Researcher: This site on a PAS domain-containing protein from Aquabacterium mixes clustered arginines, acidic side chains and exposed hydrophobic patches. How does an antibody Fv accommodate all of them?

The target: MTPPASLLPAAREIERGTILVLTLDLRQRIRYCSPAMAQATGFAPHELVREPLQRLRHPDMPMRVMRELWEALEAGVAWVAPFKLACKDGGHCWARASFAPVVDRHGGLSIVVVLTRPGAIHVRGAEALYAAMRNRTTAWLETLAAHRRELPDVLRW

The starting Fv, numbered sequentially along each chain: VH: EVQLVESGGGLIQPGGSLRLSCSASEFFSLEDRLTWVRQAPGKGLEWVSIIILRAFKLYADSVKGRFSISRDDSRNTLYLQMNSLRAEDTAVYYCARYTDPDESDPDDEVKEIWGQGTMVTVSS VL: QSALTQPPSASGSPGQSVTISCTGTRSDGIDYDYLSWYQQHPGKAPKLIISEANKRPSGVPARFSGSKSGNRASLTVSGLQTEDEADYYCSSFAGNKLESVFGTGTKVTVL

A model of the two together, with the target as the first chain:
Amino acid sequence: MTPPASLLPAAREIERGTILVLTLDLRQRIRYCSPAMAQATGFAPHELVREPLQRLRHPDMPMRVMRELWEALEAGVAWVAPFKLACKDGGHCWARASFAPVVDRHGGLSIVVVLTRPGAIHVRGAEALYAAMRNRTTAWLETLAAHRRELPDVLRW
Amino acid sequence: EVQLVESGGGLIQPGGSLRLSCSASEFFSLEDRLTWVRQAPGKGLEWVSIIILRAFKLYADSVKGRFSISRDDSRNTLYLQMNSLRAEDTAVYYCARYTDPDESDPDDEVKEIWGQGTMVTVSS
Amino acid sequence: QSALTQPPSASGSPGQSVTISCTGTRSDGIDYDYLSWYQQHPGKAPKLIISEANKRPSGVPARFSGSKSGNRASLTVSGLQTEDEADYYCSSFAGNKLESVFGTGTKVTVL
């Protein structure tokens, strides 16, 4: 028996004009989370502070993308891409995510994460590309190459 | 007990190059902040450089463009490559490791460990 | 030239208190909540004695305390002992230059 569609969590959207901010330590734990996270994800800031970033990573985010993120940050380089956030109700929220290492006020590093509402074309491109990455097949490699040529700006800002 | 040991100091002519090493008795974590600090004879401490993660690096203005910090985690060693040396680079060079507290443990504290230094003399 | 200025020397008799100032400028980009103090005996590496303006690492005697106000930090050594004779440096990250900086240093003499 297939469960009714009404039992599936609805996708949430970041409100137009809203900017969500997180900061992370170098162990990928959330140090600060702006209050607007509640609207976007259903999590209050106190539910996220001191938690791993993985709390917000939707399972559809490919491990290859996450590896590319952390390789960029380890090299001191900013990373920008569509990011599928996990929501408290089990749903998801797409964001345009910018991760950047910054020198914090005591001379160490923090990672600043800025999340904004993504364009619909970027979301559609990310859904297709990330699904291809998760399948990890010869067809996946061919689909990925073709998709990037047709929608090259979908993962670039 | 963690120990840091600097090596590679010595006498060099102006314009020469020298590479300092800092060996640790325990492996460096990627998030450790690894620094070089120098002290000219009879003078105060001067920060030289820091590396955090694989390649995030900062340098004092006085050494920028001449010195290069790096780390080799497989050898558990921090390096300072010093080029175009000048008389004012004459100093004892210390390495230091700064470890941030684990934020999940409110009783944890900053841990900072220093080597005993290696002398670099730049003289005609 | 260091952005953090300390008196060149300070002295006291055993049992007395000594306070060392560390003064920057309003434009130095220093967060004085994260200023550190170091003790250095002759021929030895520096040792951290105060972090985050007033936090004392494990193993540092309670007679060492730190404070800050505006662009000024202070280290106080109460109940001065002969082993406290050393050089003392404040240190912080200077955001205006993206460099760490050490203060000019203070030699403490126990009379």
């Amino acid at each position: 028996m297939t469960p009714p569609a009404s039992l599936l969590p609805a996708a949430r959207e970041i409100e137009r004009g809203t900017i969500l901010v997180l900061t992370l330590d170098l162990r990928q734990r959330i140090r600060y989370c702006s209050p607007a996270m509640a609207q976007a994800t259903g999590f209050a800031p106190h539910e996220l502070v001191r938690e791993p970033l993985q709390r917000l990573r939707h399972p559809d985010m490919p491990m290859r993308v996450m590896r590319e993120l952390w390789e960029a940050l380890e090299a001191g380089v900013a990373w920008v891409a569509p990011f599928k956030l996990a929501c408290k109700d089990g749903g998801h929220c797409w964001a345009r995510a910018s991760f950047a290492p910054v020198v914090d006020r005591h001379g160490g590093l923090s990672i600043v994460v800025v999340l904004t509402r993504p364009g619909a074309i970027h979301v559609r491109g990310a859904e297709a590309l990330y699904a291809a990455m998760r399948n990890r097949t010869t067809a996946w490699l061919e689909t990925l190459a073709a998709h990037r040529r047709e929608l090259p700006d979908v993962l670039r800002w | 007990e963690v120990q840091l040991v600097e090596s590679g100091g010595g006498l060099i002519q102006p314009g020469g190059s020298l590479r300092l090493s800092c060996s640790a008795s325990e492996f460096f974590s990627l998030e450790d902040r690894l620094t070089w600090v120098r002290q000219a004879p009879g003078k105060g401490l001067e920060w030289v450089s820091i590396i955090i993660l694989r390649a995030f690096k900062l340098y004092a203005d006085s050494v920028k463009g001449r010195f290069s910090i790096s780390r080799d985690d497989s050898r558990n060693t921090l390096y300072l490559q010093m080029n175009s040396l000048r008389a004012e680079d004459t100093a004892v060079y210390y390495c230091a490791r700064y470890t941030d507290p684990d934020e999940s443990d409110p009783d944890d504290e900053v841990k900072e460990i220093w080597g005993q230094g290696t002398m670099v003399t730049v003289s005609s | 030239q260091s952005a953090l200025t300390q008196p060149p020397s300070a002295s006291g008799s055993p049992g007395q208190s000594v306070t060392i100032s560390c003064t920057g400028t309003r434009s130095d980009g220093i967060d004085y909540d994260y200023l550190s103090w170091y003790q250095q005996h002759p021929g030895k590496a520096p040792k951290l004695i105060i972090s985050e303006a007033n936090k004392r690492p494990s193993g540092v005697p309670a007679r060492f305390s730190g404070s800050k106000s505006g662009n000024r930090a202070s280290l106080t050594v109460s109940g001065l002992q002969t082993e406290d004779e050393a050089d003392y440096y404040c240190s912080s990250f200077a955001g205006n230059k993206l460099e760490s900086v050490f203060g000019t240093g203070t030699k403490v003499t126990v009379l």

Modeller: All structures and outcomes here are predictions, and none is a measurement. Initially, CDR-H2 lies against target E74 and L109, CDR-H1 meets L26 and R27, and CDR-H3 reaches R31 and R50. The light chain covers the target loop around H106.

Researcher: What does heavy Y98R do?

Modeller: Predicted affinity rises, and this variant becomes the baseline. Neither side chain at this CDR-H3 position holds a steady target contact, so the contacts leave the gain unexplained.

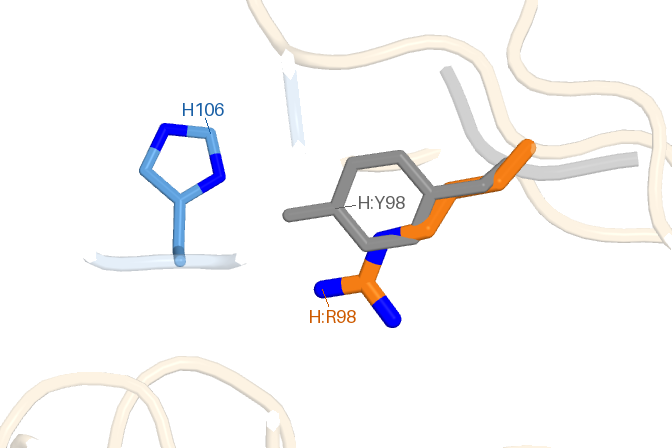
Heavy Y98R with target H106, showing the old side chain in gray, the new in orange and the target in blue. Throughout, dashed lines are the polar contacts of just the one model drawn; the text goes by what most predictions agree on, which may be fewer bonds.

Researcher: What about heavy I52Y, A55I, P101G and E103Y together?

Modeller: The variant is predicted to bind far worse and is dropped. In the baseline, I52 rests on target G108 and L109, A55 on A75, P101 grazes R27, and E103 pairs with R31. The variant has no reliable pose. Crowding in CDR-H2 or the lost salt bridge could be responsible, but the mutations cannot be separated.

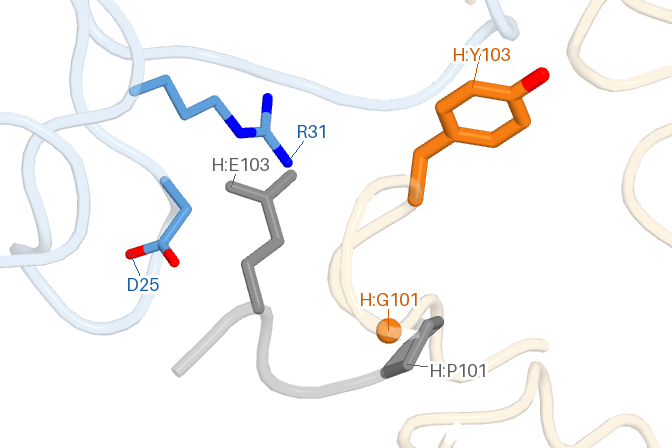
Heavy E103Y and P101G with target D25 and R31, overlaid on the baseline pose.

Researcher: And heavy E31R, D100E and S104D with light S100H?

Modeller: This set is predicted to improve binding and is carried forward. Heavy D104 forms salt bridges with target R29, R31 and R50, where serine made little contact. Light H100 newly hydrogen-bonds to the backbone of target G107, and light D31 to H106, while heavy R33 loses its bond to H106.

Heavy E100 remains marginal. Heavy R31 still lies against target L26 and R27, but trades a salt bridge for a nearby like charge. The gains may outweigh that cost, though no single mutation can take credit.

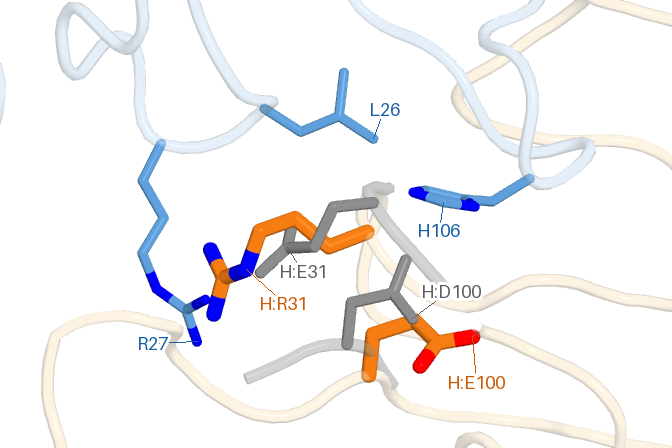
Heavy E31R and D100E with target L26, R27 and H106.

Researcher: How does heavy A55G fare?

Modeller: It is predicted to strengthen binding and joins the baseline. Alanine leaned on target A75, whereas glycine makes a backbone hydrogen bond with E74. Removing the methyl group plausibly lets CDR-H2 settle against the end of that helix.

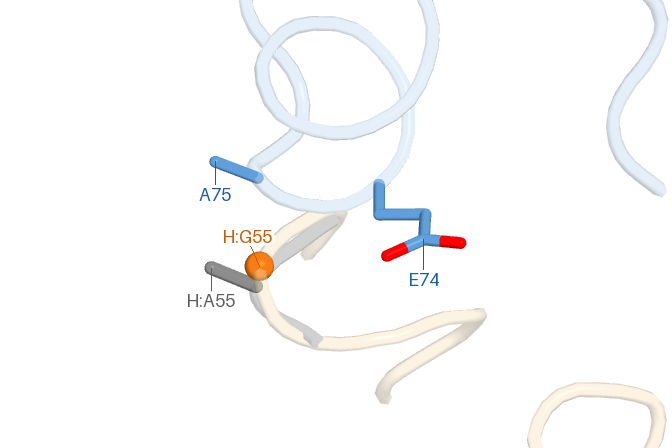
Heavy A55G with target E74 and A75.

Researcher: What follows from heavy G55F with light D31Y?

Modeller: Predicted affinity falls sharply, so the baseline stands. No dependable pose emerges. Phenylalanine may crowd the backbone contact with target E74, while tyrosine removes the carboxylate that engaged R105 and H106. Either could matter.

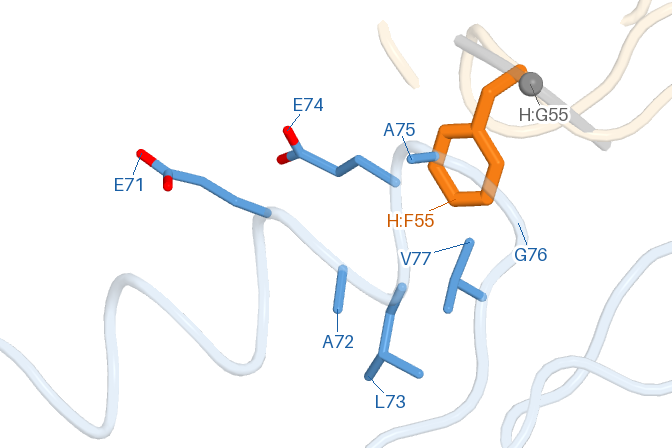
Heavy G55F with target E71 through V77, overlaid on the baseline pose.

Researcher: What happens with heavy D104L?

Modeller: The variant is predicted to bind better and becomes the baseline. The salt bridges to target R29, R31 and R50 disappear, and leucine nestles against R29 and R50. Arginine has a hydrocarbon stem, and covering it may pay better than exposed ion pairs, which compete with water.

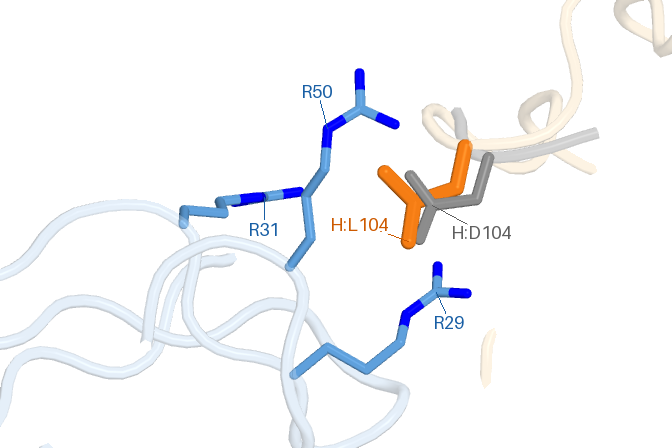
Heavy D104L with target R29, R31 and R50.

Researcher: And light G95Y with light L98K?

Modeller: Predicted affinity rises, and both are kept. Neither CDR-L3 position had a steady contact before. Now Y95 lies along target V103, D104 and R105, and K98 touches V103. The added coverage may offset the lost salt bridge between light D31 and target R105, although each mutation's share is unknown.

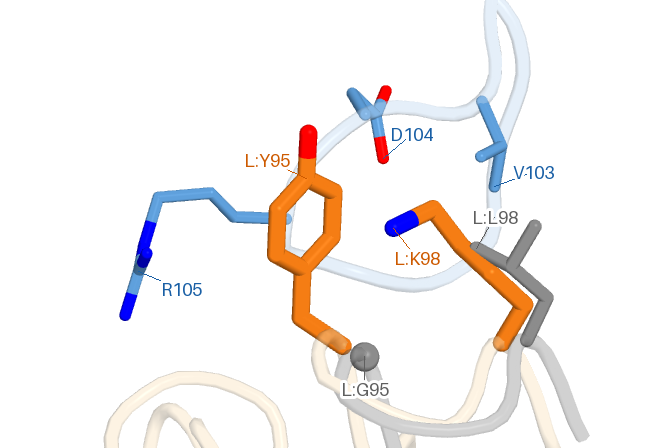
Light G95Y and L98K with target V103, D104 and R105.

Researcher: What does light H100R change?

Modeller: Predicted binding is about the same, and histidine stays. It sat against target G107, while arginine only brushes H106. Heavy R33 gains a hydrogen bond to the G107 backbone as heavy I52 leaves G108, so the changes may cancel.

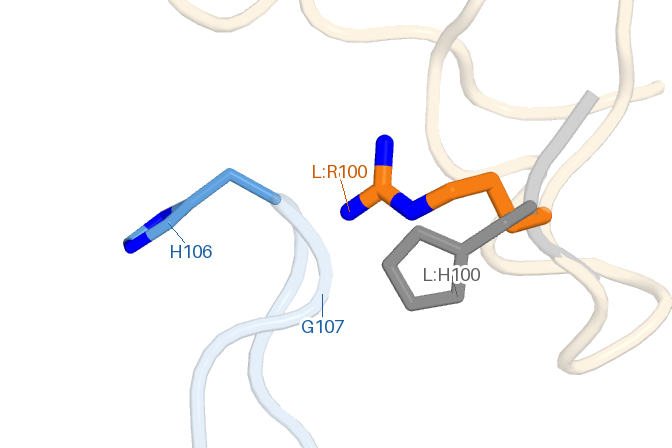
Light H100R with target H106 and G107.

Researcher: How about heavy D102V?

Modeller: It is predicted to impair binding severely and is discarded. Aspartate formed salt bridges with target R27 and R29, whereas valine hardly reaches R27. Heavy R31 also loses touch with target L26. Unlike heavy position 104, this spot seems to depend on charge pairing, with valine offering little packing in return.

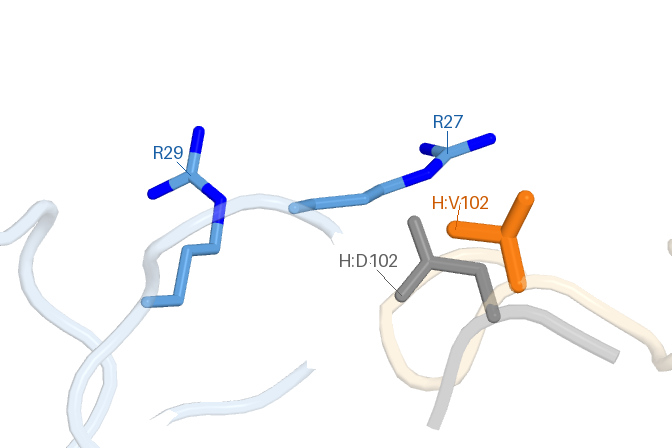
Heavy D102V with target R27 and R29.

Researcher: And heavy R33N?

Modeller: Predicted affinity falls steeply, and arginine stays. It only skims target H106, G107 and G108, yet the variant cannot be placed with confidence. Such faint contacts hardly explain the loss, so R33 may help organize the binder's own loops.

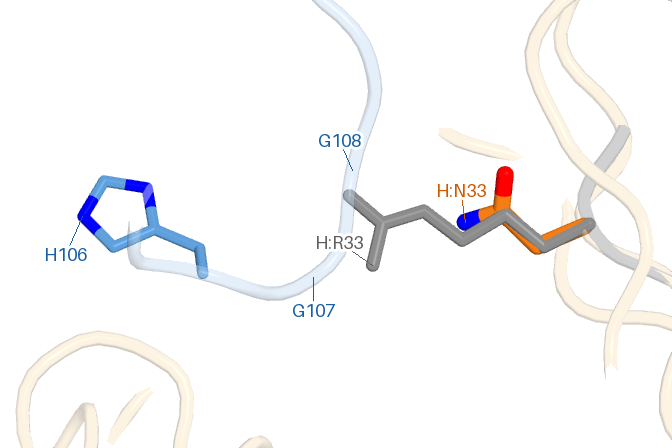
Heavy R33N with target H106, G107 and G108, overlaid on the baseline pose.

Researcher: What comes of light Y95S?

Modeller: Predicted affinity is essentially unchanged, and the baseline keeps tyrosine. Serine retains target R105 but gives up V103 and D104. Light D31 switches from H106 back to a salt bridge with R105, and heavy R33 bonds to the G107 backbone. The ring appears dispensable, perhaps because its neighbours compensate.

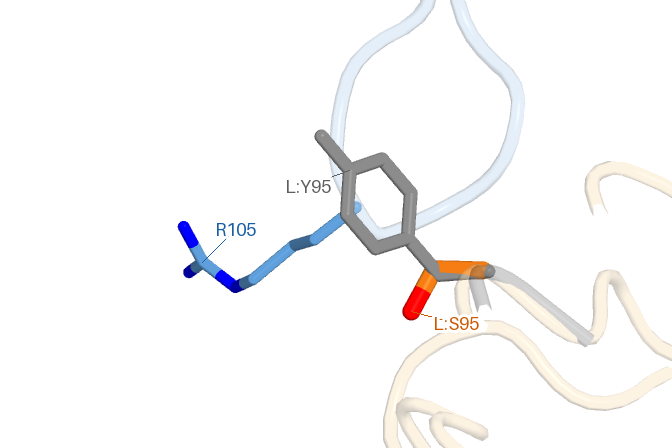
Light Y95S with target R105, the baseline binder overlaid on the variant's pose.

Researcher: What about heavy G55A and L104S with light L35I and Y95L?

Modeller: Together they are predicted to weaken binding, and none is kept. Heavy A55 retains the backbone bond to target E74 and again meets A75. Heavy S104 loses R50 and scarcely touches R29. Light L95 contacts only R105, and light position 35 stays off the target. Undoing the earlier gains at heavy 55 and 104 is a plausible cause, but is not isolated.

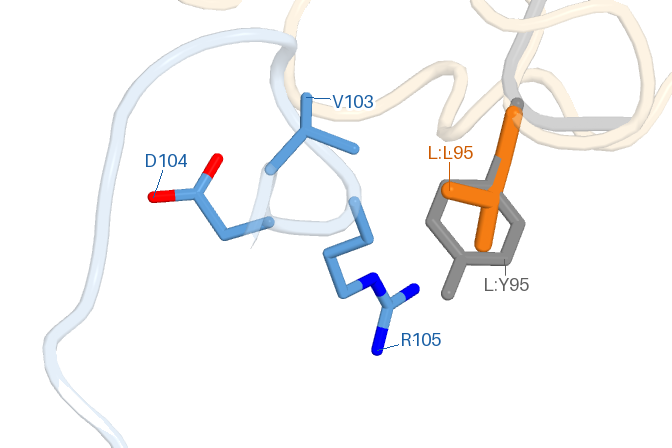
Light Y95L with target V103, D104 and R105.

Researcher: And heavy G55D?

Modeller: This variant is predicted to bind much worse, so glycine remains. The backbone bond to target E74 survives, and aspartate presses against A75. As with alanine, a side chain seems unwelcome here, and a negative charge near E74 may add to the cost.

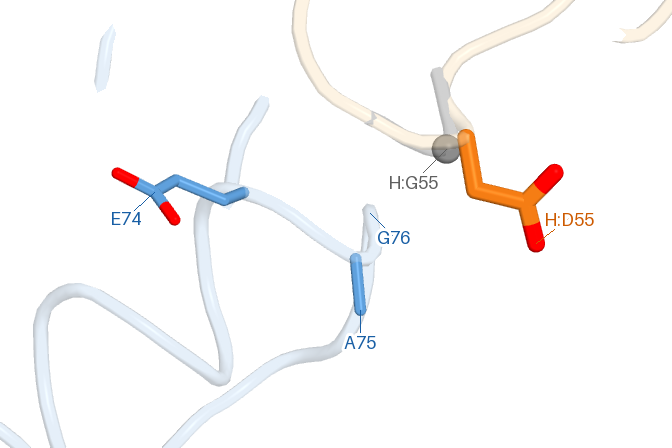
Heavy G55D with target E74, A75 and G76.

Researcher: What does heavy R31Y do?

Modeller: Predicted binding holds roughly steady, and the baseline is unchanged. Tyrosine covers target L26 and R27 as arginine did. Relieving the like charge brings no clear benefit, suggesting that packing matters more here.

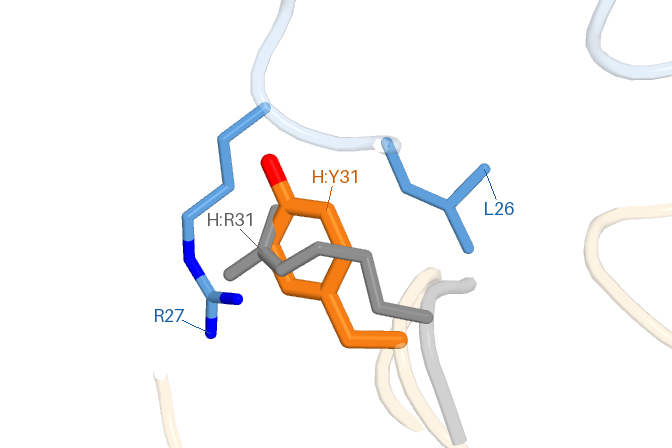
Heavy R31Y with target L26 and R27.

Researcher: How do heavy R33Y and D102W fare with light Y34H and F93I?

Modeller: They are predicted to weaken binding greatly and are dropped. No convincing pose remains. The variant replaces the light chain rings that met target H106, with F93 also covering V103 and G107, and removes the heavy D102 salt bridges. Heavy 33 and 102 each proved sensitive alone, so the light mutations cannot be judged.

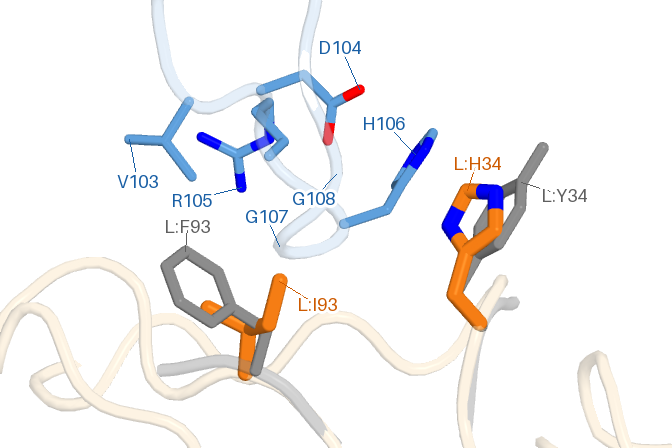
Light F93I and Y34H with target V103 through G108, overlaid on the baseline pose.

Researcher: Which design comes out best overall?

Modeller: The baseline carrying heavy E31R, A55G, Y98R, D100E and S104L, with light G95Y, L98K and S100H. It is predicted to bind far better than the start, with a confidently modelled interface.

Its sequence: VH: EVQLVESGGGLIQPGGSLRLSCSASEFFSLRDRLTWVRQAPGKGLEWVSIIILRGFKLYADSVKGRFSISRDDSRNTLYLQMNSLRAEDTAVYYCARRTEPDELDPDDEVKEIWGQGTMVTVSS VL: QSALTQPPSASGSPGQSVTISCTGTRSDGIDYDYLSWYQQHPGKAPKLIISEANKRPSGVPARFSGSKSGNRASLTVSGLQTEDEADYYCSSFAYNKKEHVFGTGTKVTVL

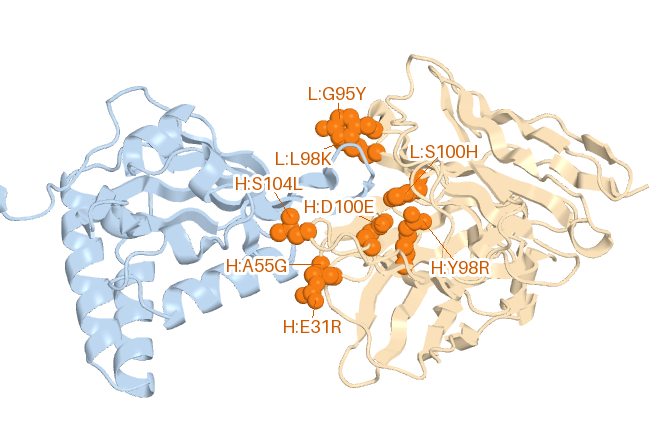
The final complex, with the target pale blue, the binder pale orange and side chains that differ from the start as orange spheres.

Researcher: So what does this target want from a binder?

Modeller: The predictions favor glycine at heavy 55 beside target E74, an acid at heavy 102 for R27 and R29, and leucine at heavy 104 against R29 and R50. They also favor arginine at heavy 33 and 98, for less clear reasons.

Hydrophobic heavy I52, L53 and F56 cover target L109, heavy R54 and E103 pair with target E74 and R31, and light D31, Y34 and F93 surround H106, though none is tested alone. Heavy 31 and light 95 and 100 allow some variation. The changes to avoid are adding bulk or negative charge at heavy 55, removing the charge at heavy 102, and replacing heavy R33.